# Substitution by substitution: a minibinder for a DUF3489 protein

The starting design was a 78-residue, four-helix minibinder, modeled against a mostly helical patch on a DUF3489 domain-containing protein from Alphaproteobacteria. All structures and binding effects here were computed, not measured.

Target sequence: MASQTPKSSNHKKSKANTAAVSKAATAKPSKLDRVVTLLRQKKGASLEELCTITGWQIHSVRGAIAGSLKKKGHVITSEKIDGIRRYRIGETE

Starting binder: PSEKERIAMEIIRRFYKELSKAKDMEEFEALFEIEAKIFVREMAKYFTVEEGKEILEKLKDKYGPMGWFEEEYEKYLQ

A model of the two together, with the target as the first chain:
Amino acid sequence: MASQTPKSSNHKKSKANTAAVSKAATAKPSKLDRVVTLLRQKKGASLEELCTITGWQIHSVRGAIAGSLKKKGHVITSEKIDGIRRYRIGETE
Amino acid sequence: PSEKERIAMEIIRRFYKELSKAKDMEEFEALFEIEAKIFVREMAKYFTVEEGKEILEKLKDKYGPMGWFEEEYEKYLQ
């Protein structure tokens, strides 16, 4: 009998008494996860908005789009709206 | 920072210095294809793929993720 299941105990419970147990970085959305969340919104996000939510310089945001998100299989589209380019995760059907 | 981290940070700095020459995302993506290969070639002079992954993970909050590194490194070895 083994009680060694460190990955499978993530629960959607209040974090009052389990903060020490759930302090692992795997319980928090990464900066890249936050980028994806924003890009899935109907209006998408500008590069400036993505810099704000991550604290990254613009080249790091561009690198995340060009490299990391594409590697994960996301399809990124963009459209210029009122002179500002906005990026979105497109549907991959 | 350790000597290994200083080497990696310099390679990252040069990578983004070249990419910053792009005027828009389209130019950035074109340069990225070239510069990612150069980045891996330079990293491979000093680091195994596992060492590079560890160092880049430590630096991702400052410089952003480089989740493409391992795949590009494997292509370089072929």
């Amino acid at each position: 009998m083994a009680s060694q299941t460190p990955k499978s105990s993530n629960h959607k419970k209040s974090k009052a008494n389990t903060a020490a147990v759930s302090k692992a970085a795997t319980a928090k959305p990464s900066k890249l996860d936050r980028v994806v969340t924003l890009l899935r919104q109907k209006k998408g996000a500008s590069l400036e908005e993505l810099c704000t939510i991550t604290g990254w310089q613009i080249h790091s945001v561009r690198g995340a789009i060009a490299g990391s998100l594409k590697k994960k299989g996301h399809v990124i589209t963009s459209e210029k709206i009122d002179g500002i380019r906005r990026y979105r995760i497109g549907e991959t059907e | 920072p350790s000597e290994k981290e200083r080497i990696a940070m310099e390679i990252i700095r040069r990578f983004y210095k070249e990419l910053s020459k792009a005027k828009d995302m389209e130019e950035f993506e074109a340069l990225f294809e070239i510069e990612a290969k150069i980045f891996v070639r330079e990293m491979a002079k000093y680091f195994t793929v596992e060492e590079g992954k560890e160092i880049l993970e430590k630096l991702k909050d400052k410089y952003g993720p480089m989740g493409w590194f391992e795949e590009e490194y494997e292509k370089y070895l072929q």

From the binder's first helix, Tyr16 rested against target His59 and Ser60. Helix 2 laid Met25, Phe28 and Phe32 along the target stretch from Arg62 to Gly67, and binder Pro65, in the loop after helix 3, nestled among target Leu32, Trp56 and Ala64. Binder Asp61, Tyr63 and Gly67 made backbone hydrogen bonds to the target, while Glu29 and Glu71 formed salt bridges with target Lys70 and Lys71, respectively.

Each mutant was built from and compared with the incumbent, the best design up to that point.

## K60E

Binder Lys60, in helix 3, only grazed target Trp56. The K60E variant was predicted to bind more strongly and became the incumbent.

Glu60 made a backbone hydrogen bond with target Trp56, and binder Asp61 and Pro65 gained packing against target Lys31 and Ser68, respectively. Trading a positive charge for a negative one may have suited this lysine-rich target.

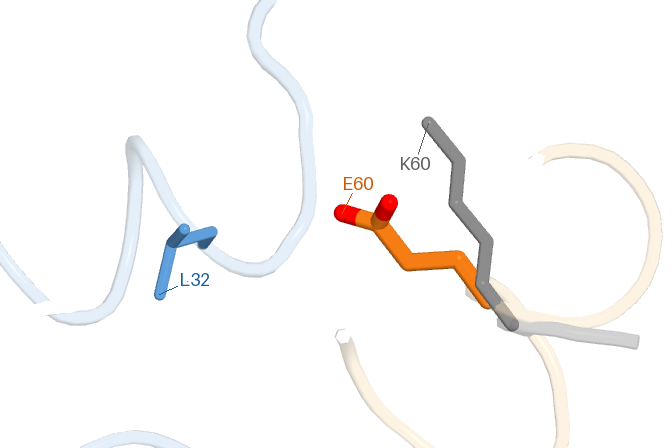
K60E, with the old side chain in gray, the new one in orange and target Leu32 in blue. Dashes in these pictures mark polar contacts in a single prediction; the discussion ignores those that don't recur across predictions.

## M9E/L56F

Neither binder Met9, in helix 1, nor Leu56, in helix 3, had a lasting contact with the target. When M9E/L56F was modeled, the complex was essentially unaffected, and the incumbent stayed.

Both new side chains remained off the interface. Binder Tyr16 gained contact with target Gly63, to no evident benefit.

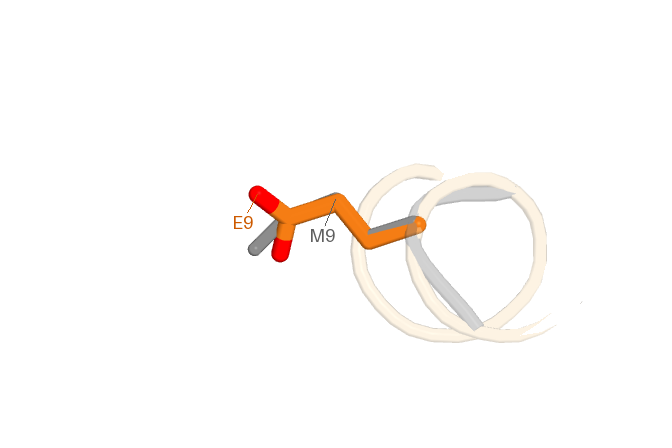
M9E, with the old binder laid onto the new pose and no target residue close enough to draw.

## D24Q

Binder Asp24, in the loop before helix 2, lightly brushed target Arg62. Predicted binding after D24Q was weaker, so the substitution was dropped.

Gln24 brushed the same arginine, leaving the contacts uninformative. Either aspartate's charge or its short shape could have mattered.

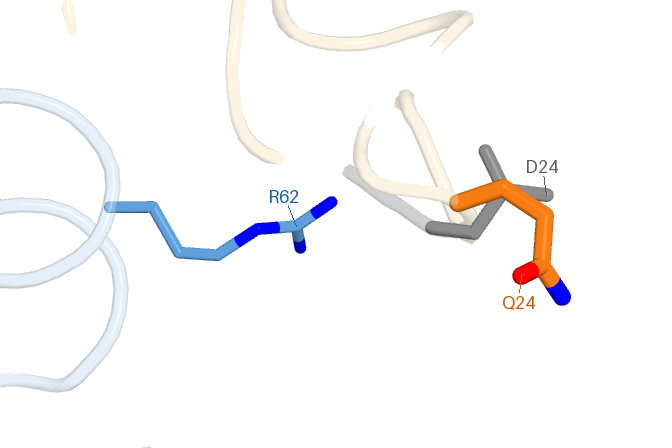
D24Q beside target Arg62.

## D24E

The next mutant lengthened binder Asp24 while keeping a negative charge near target Arg62. Grafting D24E onto the incumbent loosened its modeled grip.

Glu24 skimmed target Arg62 and Arg85. Binder Ala22 gained a backbone hydrogen bond with that Arg62, and binder Phe32 met target Gly63, but these additions did not pay off. Since glutamine and glutamate both lost, charge alone seemed insufficient. Aspartate often caps the start of a helix, and it may have done so here.

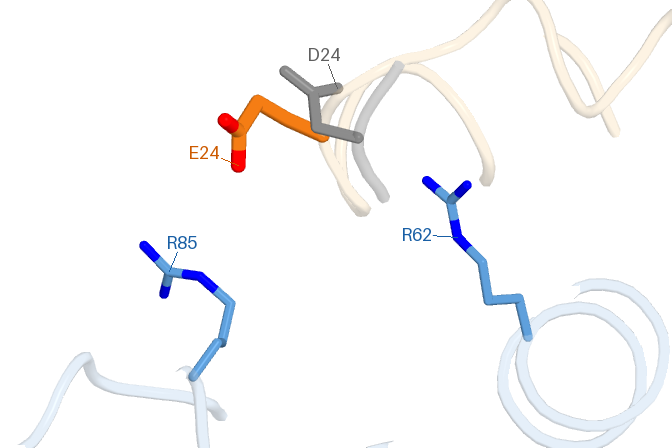
D24E with target Arg62 and Arg85.

## F28W

Binder Phe28, in helix 2, lay against target His59, Arg62, Gly63 and Ala66. The F28W variant was expected to bind far less strongly and was discarded.

Trp28 exchanged target His59 for Gly67, and binder Ala22 and Glu29 picked up contacts, including a salt bridge from Glu29 to target Lys70. Glycine and alanine leave a shallow surface on a helix, and the larger ring probably fitted it less comfortably.

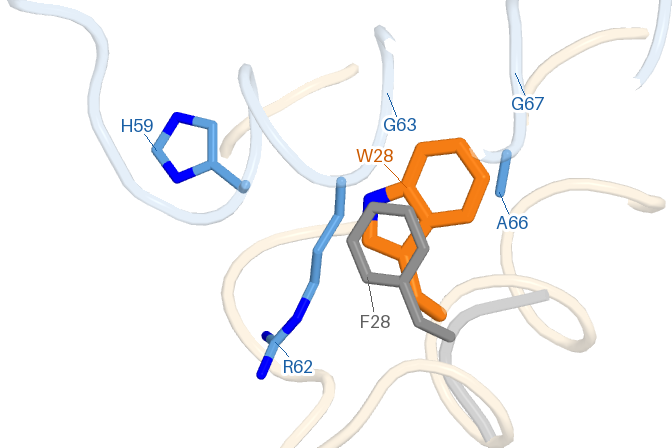
F28W among target His59, Arg62, Gly63, Ala66 and Gly67.

## Y16V/M25S/E71R

This mutant replaced binder Tyr16, which leaned on target His59 and Ser60; binder Met25, which covered target Arg62, Ile65 and Ala66; and binder Glu71, which paired with target Lys71. The modeled complex was greatly destabilized, and the incumbent held.

No reliable binding arrangement emerged. Shrinking two packing residues and putting a positive charge opposite a lysine could each have hurt, but their effects could not be separated.

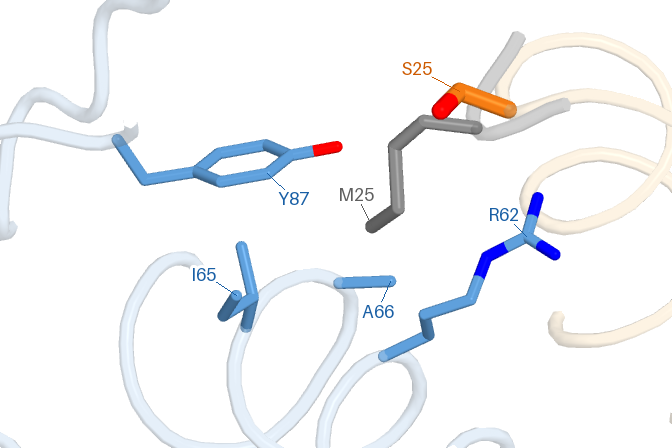
M25S with target Arg62, Ile65, Ala66 and Tyr87.

## Y16W/G64Q/E71D

Binder Tyr16, beside target His59 and Ser60, and Glu71, opposite target Lys71, changed again. So did binder Gly64, a loop residue just within reach of target Trp56 and Ser60. Computed binding after Y16W/G64Q/E71D was far weaker.

Trp16 added target Gly63, and Asp71 kept the salt bridge. Gln64 pressed against target Trp56, Ser60 and Gly63 and hydrogen-bonded to the serine's backbone. However, binder Glu60 lost its bond with target Trp56, and binder Asp61 lost its hold on target Lys31. Added bulk may have pried helix 3 away, though no single substitution could be blamed.

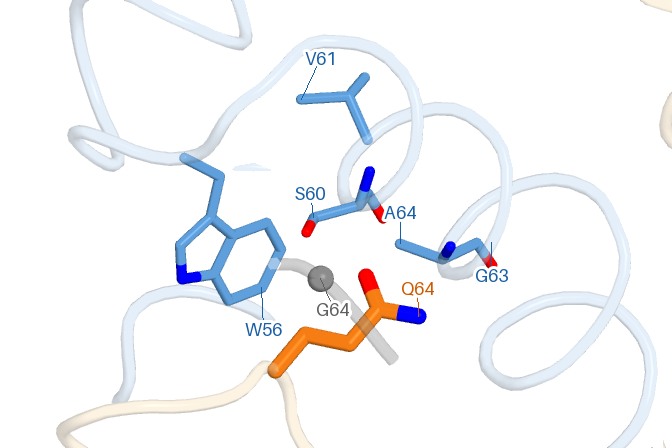
G64Q with target Trp56, Ser60, Val61, Gly63 and Ala64.

## K4L/M66F

Binder Lys4, in helix 1, had no regular partner on the target, and Met66, in the loop before helix 4, only skimmed target Ser68. Grafting on K4L/M66F improved the predicted grip, and both substitutions joined K60E in the incumbent.

Leu4 stayed off the interface and Phe66 still only skimmed the serine, but binder Glu29 regained the starting design's salt bridge with target Lys70. The benefit may have been indirect, through the binder's shape or reduced positive charge, and could have come from either substitution.

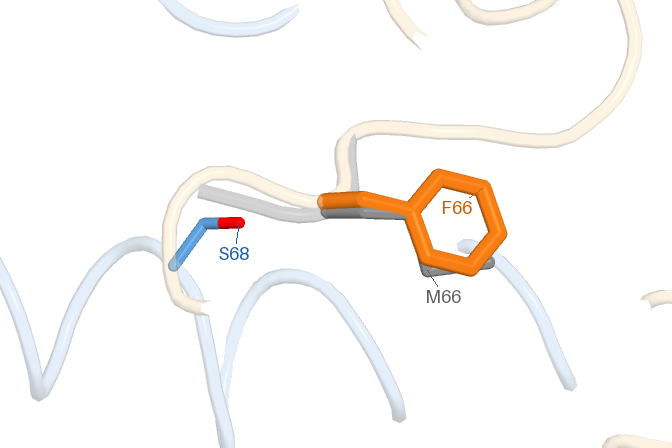
M66F beside target Ser68.

## E10R

Binder Glu10, in helix 1, made no persistent target contact. The E10R variant was predicted to bind about as strongly and was not kept.

Arg10 found no partner either, which probably explained why a charge reversal mattered so little.

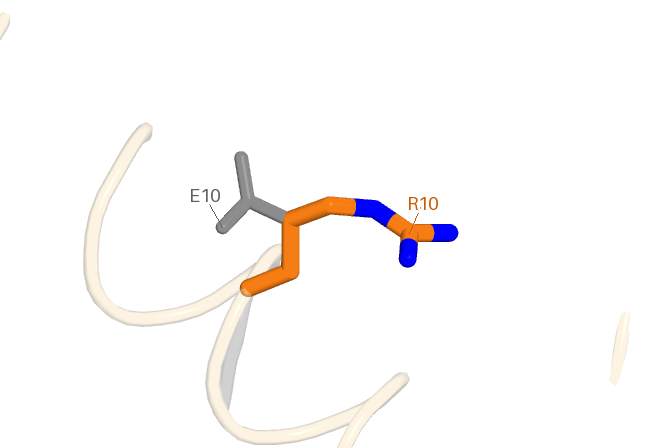
E10R, with no target residue near enough to show.

## F32Y/D61M/F66M

Binder Phe32 covered target Ala66 and Gly67, and binder Phe66 grazed target Ser68. Binder Asp61 had backbone hydrogen bonds with target Lys31 and Trp56, plus packing and a salt bridge with that lysine. When F32Y/D61M/F66M was modeled, the complex was severely destabilized.

The mutant could not be placed with confidence. Losing the salt bridge or forcing a hydroxyl into a close nonpolar contact might have contributed, as might undoing M66F.

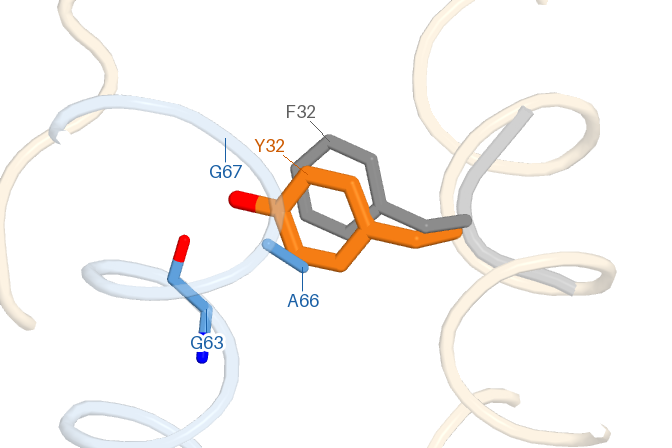
F32Y, with the variant laid onto the earlier design's pose beside target Gly63, Ala66 and Gly67.

## F32H/D61N

Here histidine replaced binder Phe32, over target Ala66 and Gly67, and asparagine replaced binder Asp61, the partner of target Lys31 and Trp56. Predicted binding was weaker, leaving the incumbent in place.

Asn61 preserved the backbone hydrogen bonds and packing but lost the salt bridge, while His32 made only glancing contact with target Gly63 and Gly67. The missing charge, the smaller and more polar ring, or both were likely responsible.

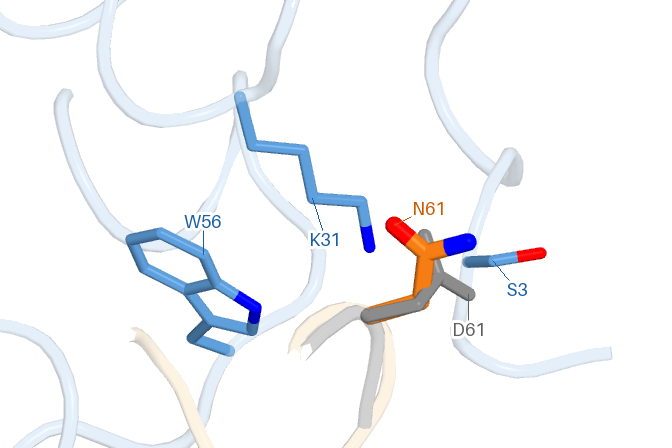
D61N with target Ser3, Lys31 and Trp56.

## F69Y

Binder Phe69, in helix 4, did not consistently touch the target. Adding F69Y left the modeled grip about unchanged, and the incumbent remained.

Tyr69 also lay outside the interface, where its extra hydroxyl was apparently tolerated.

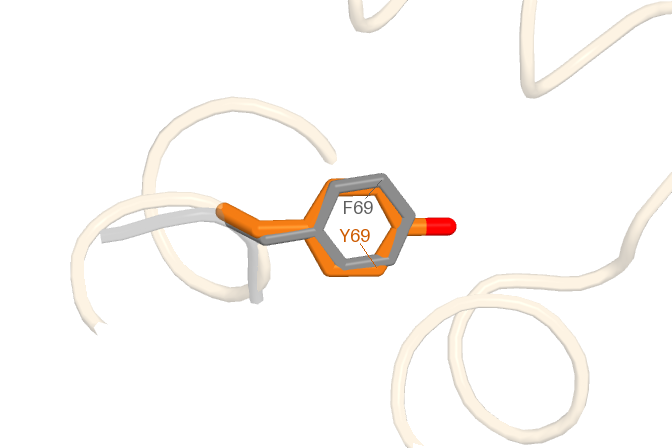
F69Y, with no target residue within drawing distance.

## E3L/E33P/F69Y

F69Y returned alongside substitutions at binder Glu3, in helix 1, and Glu33, in helix 2. None of the old residues steadily engaged the target. The E3L/E33P/F69Y variant was expected to bind more strongly and became the incumbent.

The new residues made no lasting contacts either, so the interface offered no explanation. Because F69Y alone had been roughly neutral, the gain presumably needed E3L, E33P or both. Proline usually disrupts helices and might have adjusted helix 2, but it was not tested alone.

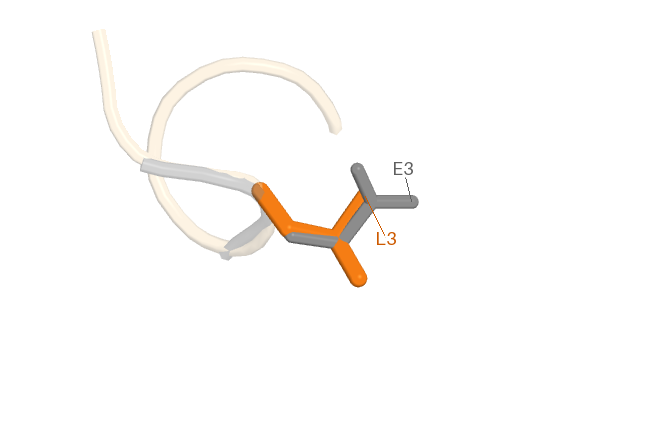
E3L, with no target residue close enough to appear.

## Y16W

Binder Tyr16, still against target His59 and Ser60, now became tryptophan with nothing else changed. The modeled complex was greatly destabilized, and the substitution was rejected.

No trustworthy pose was found. This time the loss belonged to one substitution, which suggested that tryptophan's larger ring did not suit the site and may also have hurt Y16W/G64Q/E71D.

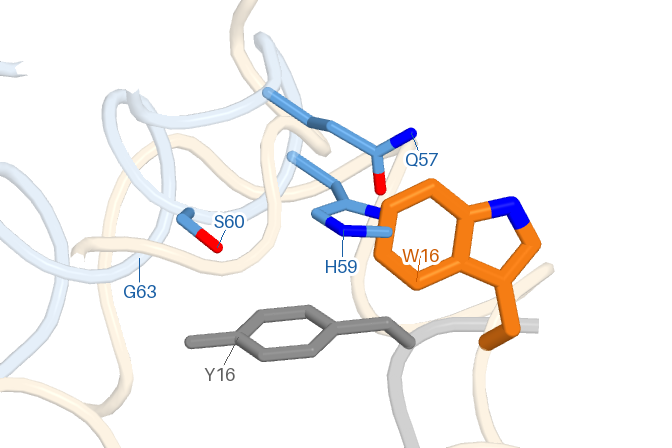
Y16W, with the variant laid onto the earlier design's pose near target Gln57, His59, Ser60 and Gly63.

## D24K/F32S/D61V

Binder Asp24 brushed target Arg62, binder Phe32 covered target Gly63, Ala66 and Gly67, and binder Asp61 held target Lys31 and Trp56. Computed binding after D24K/F32S/D61V was far weaker.

The binder's position became too uncertain to read contacts from. The mutant put a lysine near an arginine, removed an aromatic ring and gave up a salt-bridging acid, any of which could have been costly.

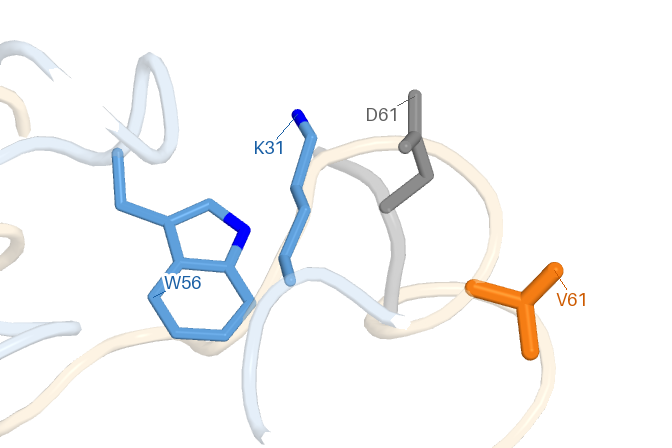
D61V, with the variant laid onto the earlier design's pose beside target Lys31 and Trp56.

## Y16Q/F28I

Binder Tyr16 lay on target His59 and Ser60, and binder Phe28 on target Arg62, Gly63 and Ala66. Grafting Y16Q/F28I onto the incumbent sharply loosened its predicted grip.

Gln16 kept target His59 and hydrogen-bonded to Ser60, and binder Ser20 also reached the histidine. Ile28, however, retained only target Arg62. The smaller side chains probably could not cover this shallow surface as the rings had, though neither substitution was isolated.

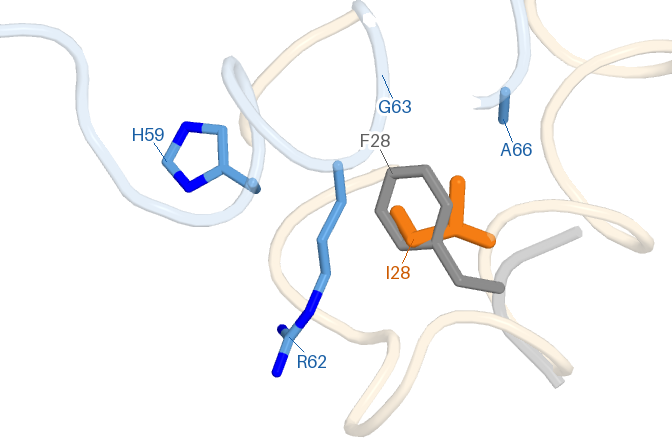
F28I with target His59, Arg62, Gly63 and Ala66.

## The final design: E3L/K4L/E33P/K60E/M66F/F69Y

The best design carried these six substitutions and was predicted to bind far more strongly than the start, with a confidently modeled interface.

Final binder: PSLLERIAMEIIRRFYKELSKAKDMEEFEALFPIEAKIFVREMAKYFTVEEGKEILEKLEDKYGPFGWYEEEYEKYLQ

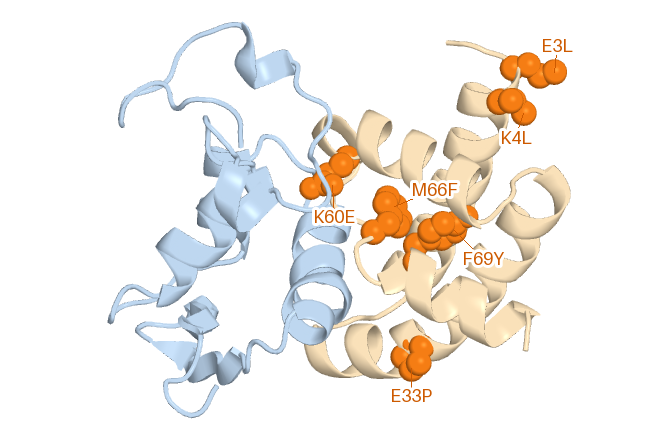
The whole final complex, with the target in pale blue, the binder in pale orange and side chains that differ from the start as orange spheres.

## What this target wants from a binder

The predictions favored broad, well-fitted side chains over the target helix from His59 to Gly67: binder Tyr16, Met25, Phe28 and Phe32, joined by Trp68 against target Gly67. Tryptophan at binder position 16 or 28 was strongly disfavored on its own. Smaller or more polar replacements at 16, 25, 28 and 32 also lost, although only combinations were tested.

Around that patch, the favored design placed acids opposite lysines, pairing binder Glu29, Asp61 and Glu71 with target Lys70, Lys31 and Lys71, respectively. It tucked binder Pro65 against target Leu32 and Trp56, flanked by backbone hydrogen bonds from binder positions 60, 61, 63 and 67. Glutamate was preferred to lysine at 60, and aspartate to glutamine or glutamate at 24.

Every predicted gain came from substitutions at the rim of the interface or outside it. The models favored leaving the center intact, and argued against resizing its aromatic rings or, less certainly, crowding binder Gly64 and removing the acids that faced the target's lysines.